# Editing a minibinder against a nuclear transport factor 2 family protein

Target, from Alphaproteobacteria: MPSPSVLAAFVDLVHAGQFVEAYECFYAPSATVRENLEPPRVGLETLIAHERGVLARFKAVRGRAEAVLAAHDQVAINWVFEFDMGAGIVMTLEEMALQTWSGEKIVAERFYYDPAQMRPRGLEA

Starting binder, 66 residues: RKLTPKQKEQAEVLIDILESAVDDGMKDGFYASLGKEIADALEEVPGLKEKVKKIWKRYEEIKAAQ

Predicted starting complex, target first:
Amino acid sequence: MPSPSVLAAFVDLVHAGQFVEAYECFYAPSATVRENLEPPRVGLETLIAHERGVLARFKAVRGRAEAVLAAHDQVAINWVFEFDMGAGIVMTLEEMALQTWSGEKIVAERFYYDPAQMRPRGLEA
Amino acid sequence: RKLTPKQKEQAEVLIDILESAVDDGMKDGFYASLGKEIADALEEVPGLKEKVKKIWKRYEEIKAAQ
Repeated sequence: MPSPSVLAAFVDLVHAGQFVEAYECFYAPSATVRENLEPPRVGLETLIAHERGVLARFKAVRGRAEAVLAAHDQVAINWVFEFDMGAGIVMTLEEMALQTWSGEKIVAERFYYDPAQMRPRGLEA
Repeated sequence: RKLTPKQKEQAEVLIDILESAVDDGMKDGFYASLGKEIADALEEVPGLKEKVKKIWKRYEEIKAAQ
């Protein structure tokens, strides 16, 4: 089970917008990340490459943990992410992450969310 | 076309993101869902429906080849 200070450090990196650093610091080399029912992305290099692709496609990405729950080697986080697309257009994604930790590293993570939230908001009529 | 300069800027931003996601092949559910929602939003913009249909058709061809 990760310590409270390890969890806080992980969440702090995400709050600071340091998403690649969060992967580098807290995910195991063999870690997997799954979104809903899609096949997982496997391995830290793949996870970081995907994250860099996301960051390159948006003007800004911000995330905030609304709740963090931990028991045994599992952590559940209710995330709210905001994706700034530019020109006043935004997308808000509220999702749950379920993480499995081995010591101080995440070895598996699954995100659960309704994809309809990805509808962009702010288009002028 | 009667798009204002702001509406044109907004459409260009969304089209750029959609095309980038399509060029990546939308290999995971994040980009597939994002692309669908952007395409649906753009189809509501006057004059863009045919451009969006063309981009979406390219995506479907790439996905079918995977």

The binder's two helices and connecting loop face a site that includes target helix residues His50, Val54 and Arg57, strand residues Phe83, Met85, Ile89 and Met91, and the tail from Met118 to Ala125. All structures and outcomes here are a model's predictions, plausible but never measured. The starting binder is the first incumbent, the design to beat.

## Glutamate 37 to aspartate

Binder Glu37, in helix 2, packs against target Met118 and Arg119. As for this edit, the binder ends up with far worse predicted binding. No reliable pose emerges. The charge is unchanged, so the shorter reach may be responsible.

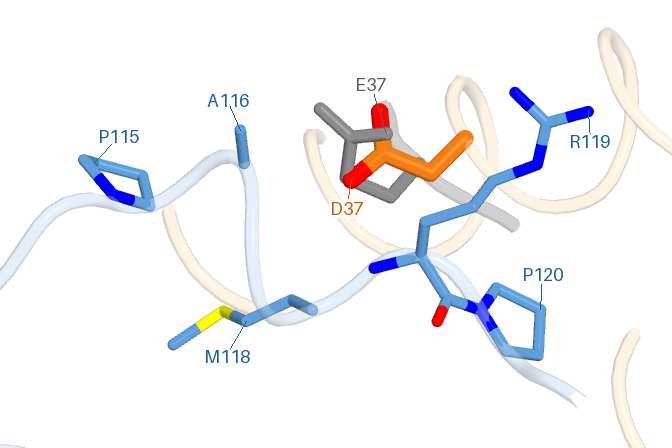
Glutamate 37 to aspartate, overlaid on the earlier pose near Met118 and Arg119, with old side chains gray, new ones orange and target residues blue. The close-ups each come from a single predicted structure, whose polar contacts are dashed; the text goes by what most predictions agree on, which may be fewer bonds.

## Glutamine 10 to arginine, glutamate 37 to arginine

Alongside Glu37, this design changes binder Gln10 in helix 1, which hydrogen-bonds to the backbone of target Ala87, Gly122 and Glu124. Predicted binding goes down sharply. Arg10 trades those bonds for one to target Ala125, while Arg37 bonds to the target's Pro115 backbone. The lost network is a plausible cause, though neither edit is isolated.

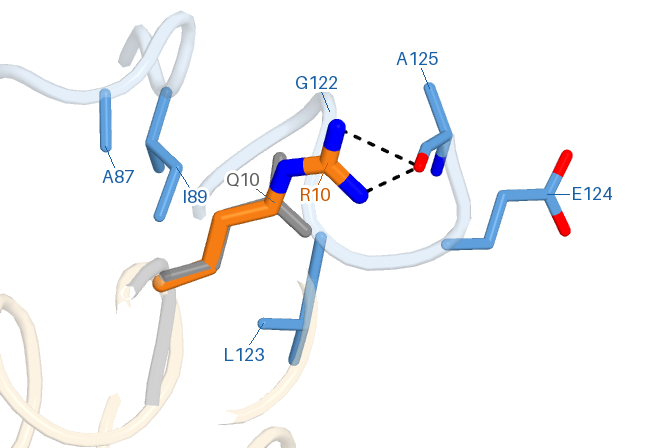
Glutamine 10 to arginine, with target Ala87, Gly122, Glu124 and Ala125.

## Glutamate 37 to glutamine

Binder Glu37, resting on target Met118 and Arg119, becomes its neutral counterpart. Following this edit, the binder is expected to hold about as tightly as the incumbent, which stays. Gln37 keeps both contacts and adds target Ala116, suggesting that negative charge is dispensable here.

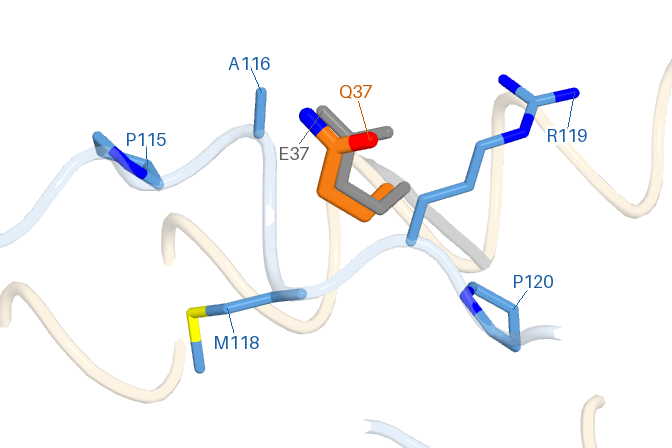
Glutamine replacing glutamate 37, beside target Ala116, Met118 and Arg119.

## Phenylalanine 30 to glutamine, isoleucine 38 to valine

In helix 2, binder Phe30 nestles against target Val54, Phe83 and Met118, and Ile38 touches target Pro120. The binder ends up far weaker in the model, with no dependable pose. A polar amide probably suits this hydrophobic patch poorly, but the smaller valine may also contribute.

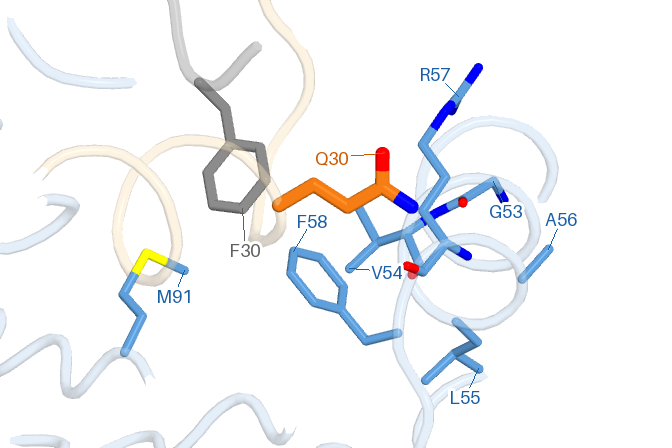
Phenylalanine 30 to glutamine, overlaid on the earlier pose near target Val54, Phe58 and Met91.

## Alanine 41 to tryptophan

Binder Ala41, in helix 2, lies against target Arg119 and Pro120. Computed binding goes down. Trp41 reaches target Leu123 instead, binder Leu14 and Ile38 leave Pro120, and binder Glu44 loses its salt bridge to Arg119. The bulky ring likely displaces the target's tail.

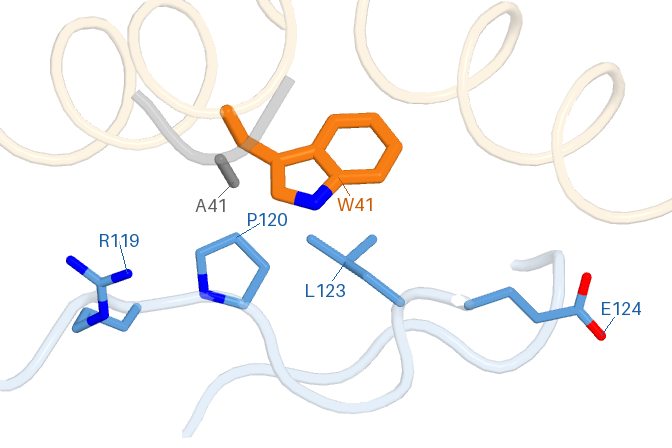
Alanine 41 to tryptophan, with target Arg119, Pro120 and Leu123.

## Aspartate 28 to methionine

Binder Asp28, in the loop, forms a salt bridge with target Arg41 and a hydrogen bond with target His50. Following this edit, the binder is predicted to bind far less tightly. Its placement becomes uncertain, probably because methionine cannot replace those polar interactions.

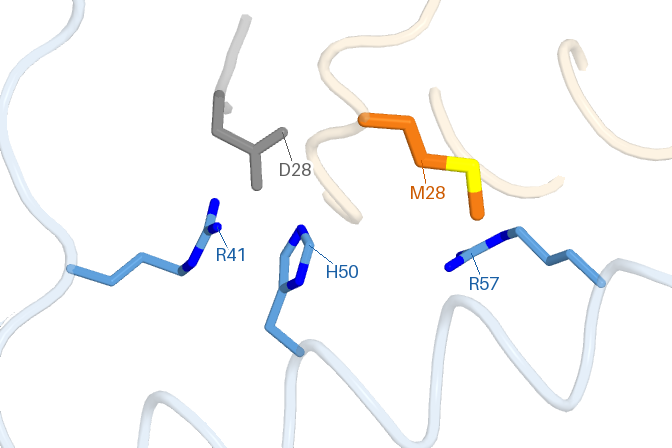
Aspartate 28 to methionine, overlaid on the earlier pose near target Arg41 and His50.

## Valine 13 to histidine, aspartate 28 to glutamate

Binder Val13, in helix 1, contacts target Met85, while Asp28 pairs with target Arg41 and His50. As for these edits, modelled binding ends up far worse. No trustworthy pose remains. Histidine may fit Met85 poorly, or the longer acid may misplace its charge.

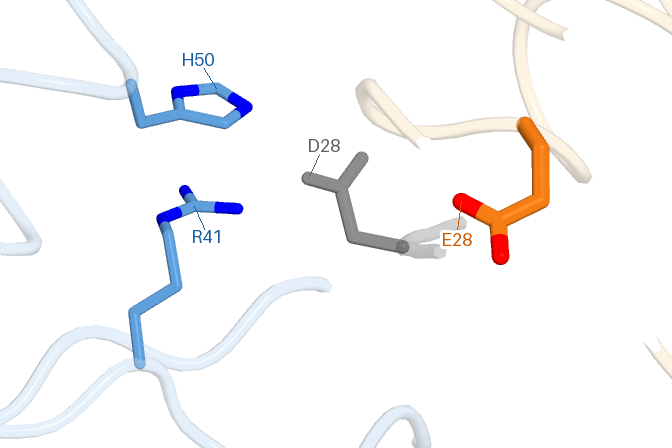
Aspartate 28 to glutamate, overlaid on the earlier pose beside target Arg41 and His50.

## Alanine 32 to arginine, glutamate 37 to histidine

Binder Ala32, in helix 2, has no lasting target contact, whereas Glu37 sits on target Met118 and Arg119. Predicted binding goes up, and both edits enter the incumbent. Arg32 forms a salt bridge with target Glu38. His37 keeps the old packing, adds target Ala116 and hydrogen-bonds to the Met118 backbone. Either edit could explain the gain.

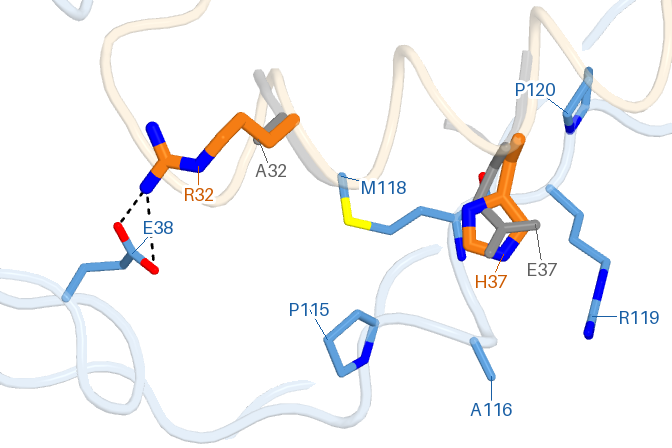
Alanine 32 to arginine and glutamate 37 to histidine, with target Glu38, Ala116, Met118 and Arg119.

## Phenylalanine 30 to methionine, alanine 41 to threonine

Binder Phe30 now contacts target Phe58, Phe83, Met91, Leu93 and Met118, while Ala41 grazes target Pro120 and Leu123. Following these edits, the binder is expected to hold far less tightly. The pose shifts, Met30 retains only Phe83, and Thr41 makes no steady contact. A flexible chain may fill the patch less well than a ring, although threonine could share the blame.

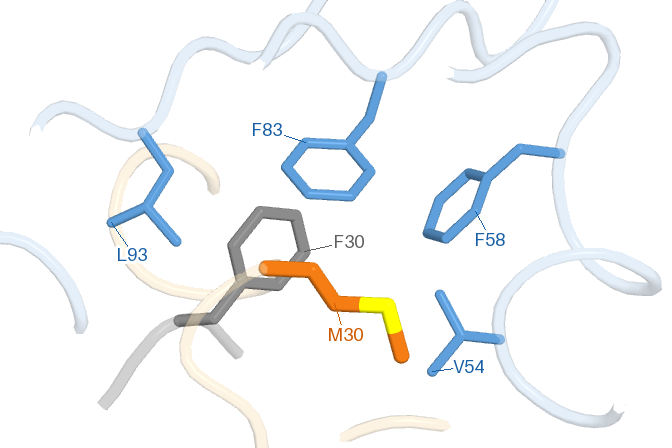
Phenylalanine 30 to methionine near target Phe58, Phe83 and Leu93, with the old binder overlaid on the new pose.

## Glutamine 10 to asparagine, valine 13 to glutamate

Binder Gln10 bonds to the backbone of target Ala87, Gly122 and Glu124, and Val13 rests on target Met85 and Ile89. The binder ends up far weaker in the prediction. Asn10 keeps only the Gly122 bond, and Glu13 scarcely meets the target. Both a shortened amide and a charge on a hydrophobic surface are plausible causes.

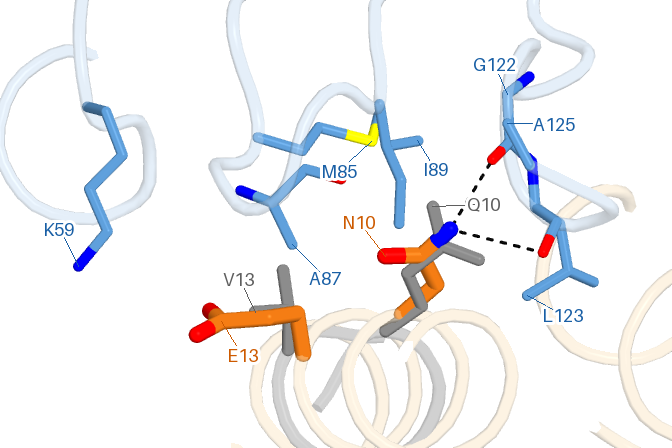
Glutamine 10 to asparagine and valine 13 to glutamate, with target Met85, Ala87, Ile89 and Gly122.

## Alanine 21 to leucine

Binder Ala21, in helix 1, only brushes target Arg57. Computed binding goes up, and Leu21 is carried forward. Leucine packs against Arg57, probably using the arginine's nonpolar stem. Binder Tyr31 gains contact with target His50, and Phe30 exchanges target Phe58 and Met91 for Val54.

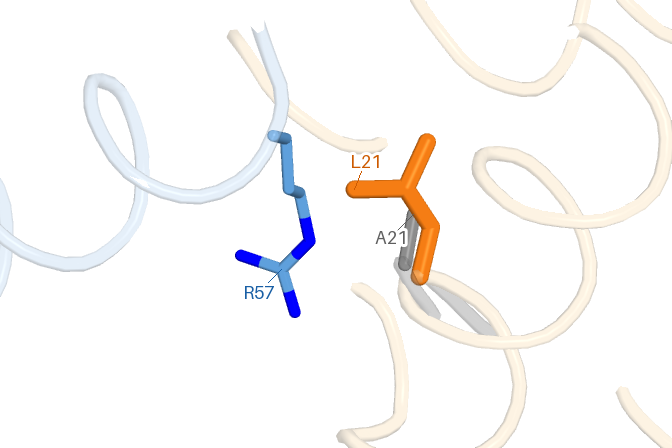
Alanine 21 to leucine, beside target Arg57.

## Arginine 32 to alanine, histidine 37 to aspartate

Binder Arg32 pairs with target Glu38, and His37 covers target Ala116, Met118 and Arg119. Following these edits, the binder is predicted to bind far less tightly. The salt bridge disappears, and Asp37 loses Ala116 despite bonding to the Arg119 backbone. Both losses may matter.

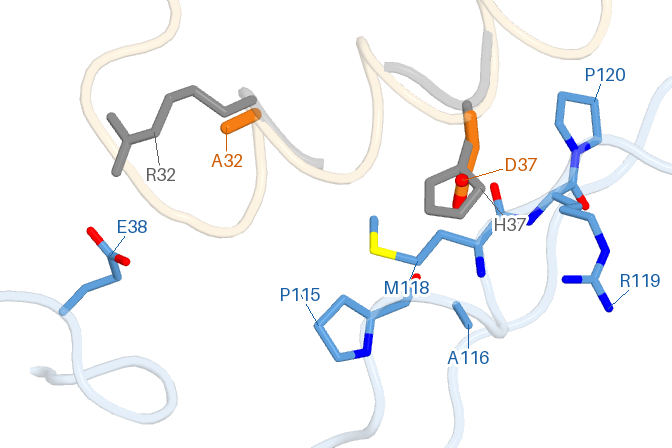
Arginine 32 to alanine and histidine 37 to aspartate, with target Glu38, Ala116 and Arg119.

## Glutamate 9 to histidine

Binder Glu9, in helix 1, touches target Ala87. As for this edit, modelled binding ends up about as before, and the incumbent stays. His9 makes the same contact, which apparently does not depend on charge.

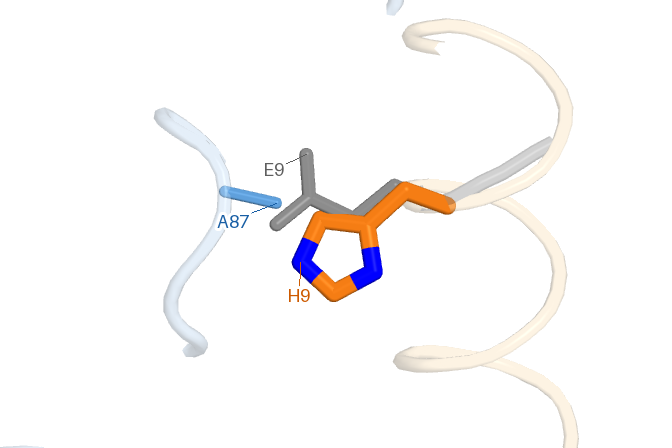
Glutamate 9 to histidine, next to target Ala87.

## Serine 33 to tryptophan

Binder Ser33, in helix 2, contacts target Met118. Predicted binding stays roughly level, so serine is retained. Trp33 additionally reaches target Asn36, Glu38, Tyr113 and Pro115. The contacts do not explain why this brings no gain.

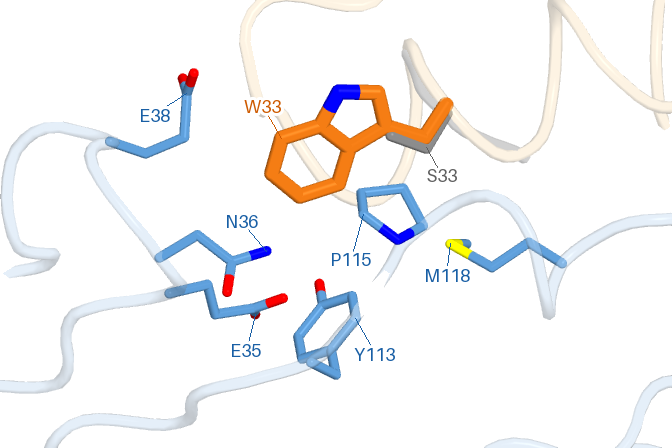
Serine 33 to tryptophan, among target Asn36, Glu38, Tyr113, Pro115 and Met118.

## Histidine 37 to aspartate

Binder His37, lying on target Ala116, Met118 and Arg119, changes alone. Following this edit, the binder is expected to hold less tightly. Asp37 again bonds to the Arg119 backbone but misses Ala116, consistent with insufficient reach. The drop is smaller than when Arg32 is also removed, suggesting that its salt bridge contributes.

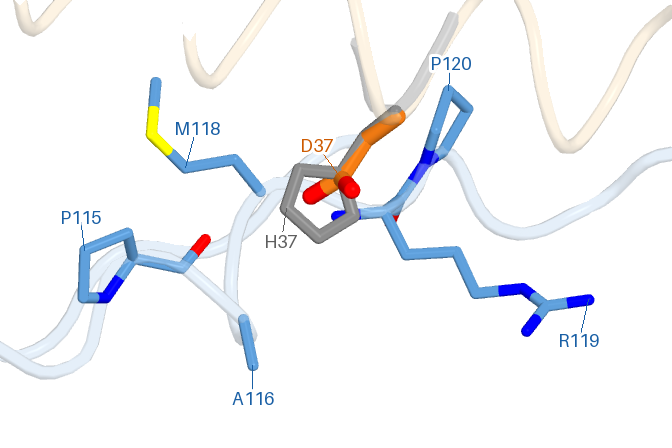
Histidine 37 to aspartate, with target Ala116, Met118 and Arg119.

## Phenylalanine 30 to leucine, arginine 32 to aspartate

Binder Phe30 sits against target Val54, Phe83 and Met118, while Arg32 bridges to target Glu38. The binder ends up with far worse computed binding. Leu30 keeps Met118 but swaps the others for target Leu93 and Tyr113. Asp32 loses the bridge and may repel Glu38. The two effects cannot be separated.

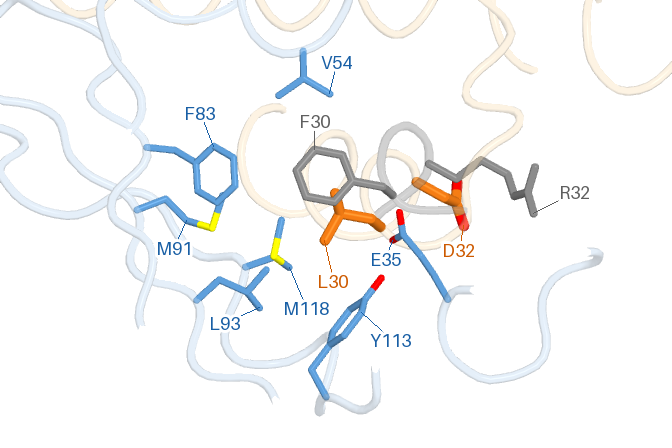
Phenylalanine 30 to leucine and arginine 32 to aspartate, with target Val54, Phe83, Leu93 and Tyr113.

## What the target wants from a binder

The best design carries alanine 21 to leucine, alanine 32 to arginine and glutamate 37 to histidine, and is predicted to bind far better than the start.

Final binder: RKLTPKQKEQAEVLIDILESLVDDGMKDGFYRSLGKHIADALEEVPGLKEKVKKIWKRYEEIKAAQ

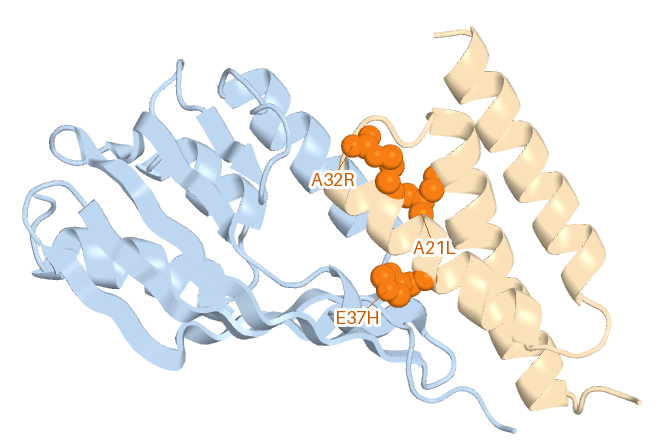
The final complex, with the target pale blue, the binder pale orange and changed side chains as orange spheres.

The predictions favor binder Asp28 against target Arg41 and His50, Arg32 opposite target Glu38, and Leu21 along target Arg57. Position 37 appears to need enough reach to cover target Met118 and Arg119, but no negative charge. Binder Phe30 on the hydrophobic patch, Val13 on target Met85 and Ile89, and Gln10 bonding to the target backbone also look worth keeping, though each is replaced only alongside another edit.

The predictions disfavor aspartate at binder position 37, methionine at 28 and tryptophan's bulk at 41. Positions 9 and 33 tolerate the larger rings tried, with no expected benefit.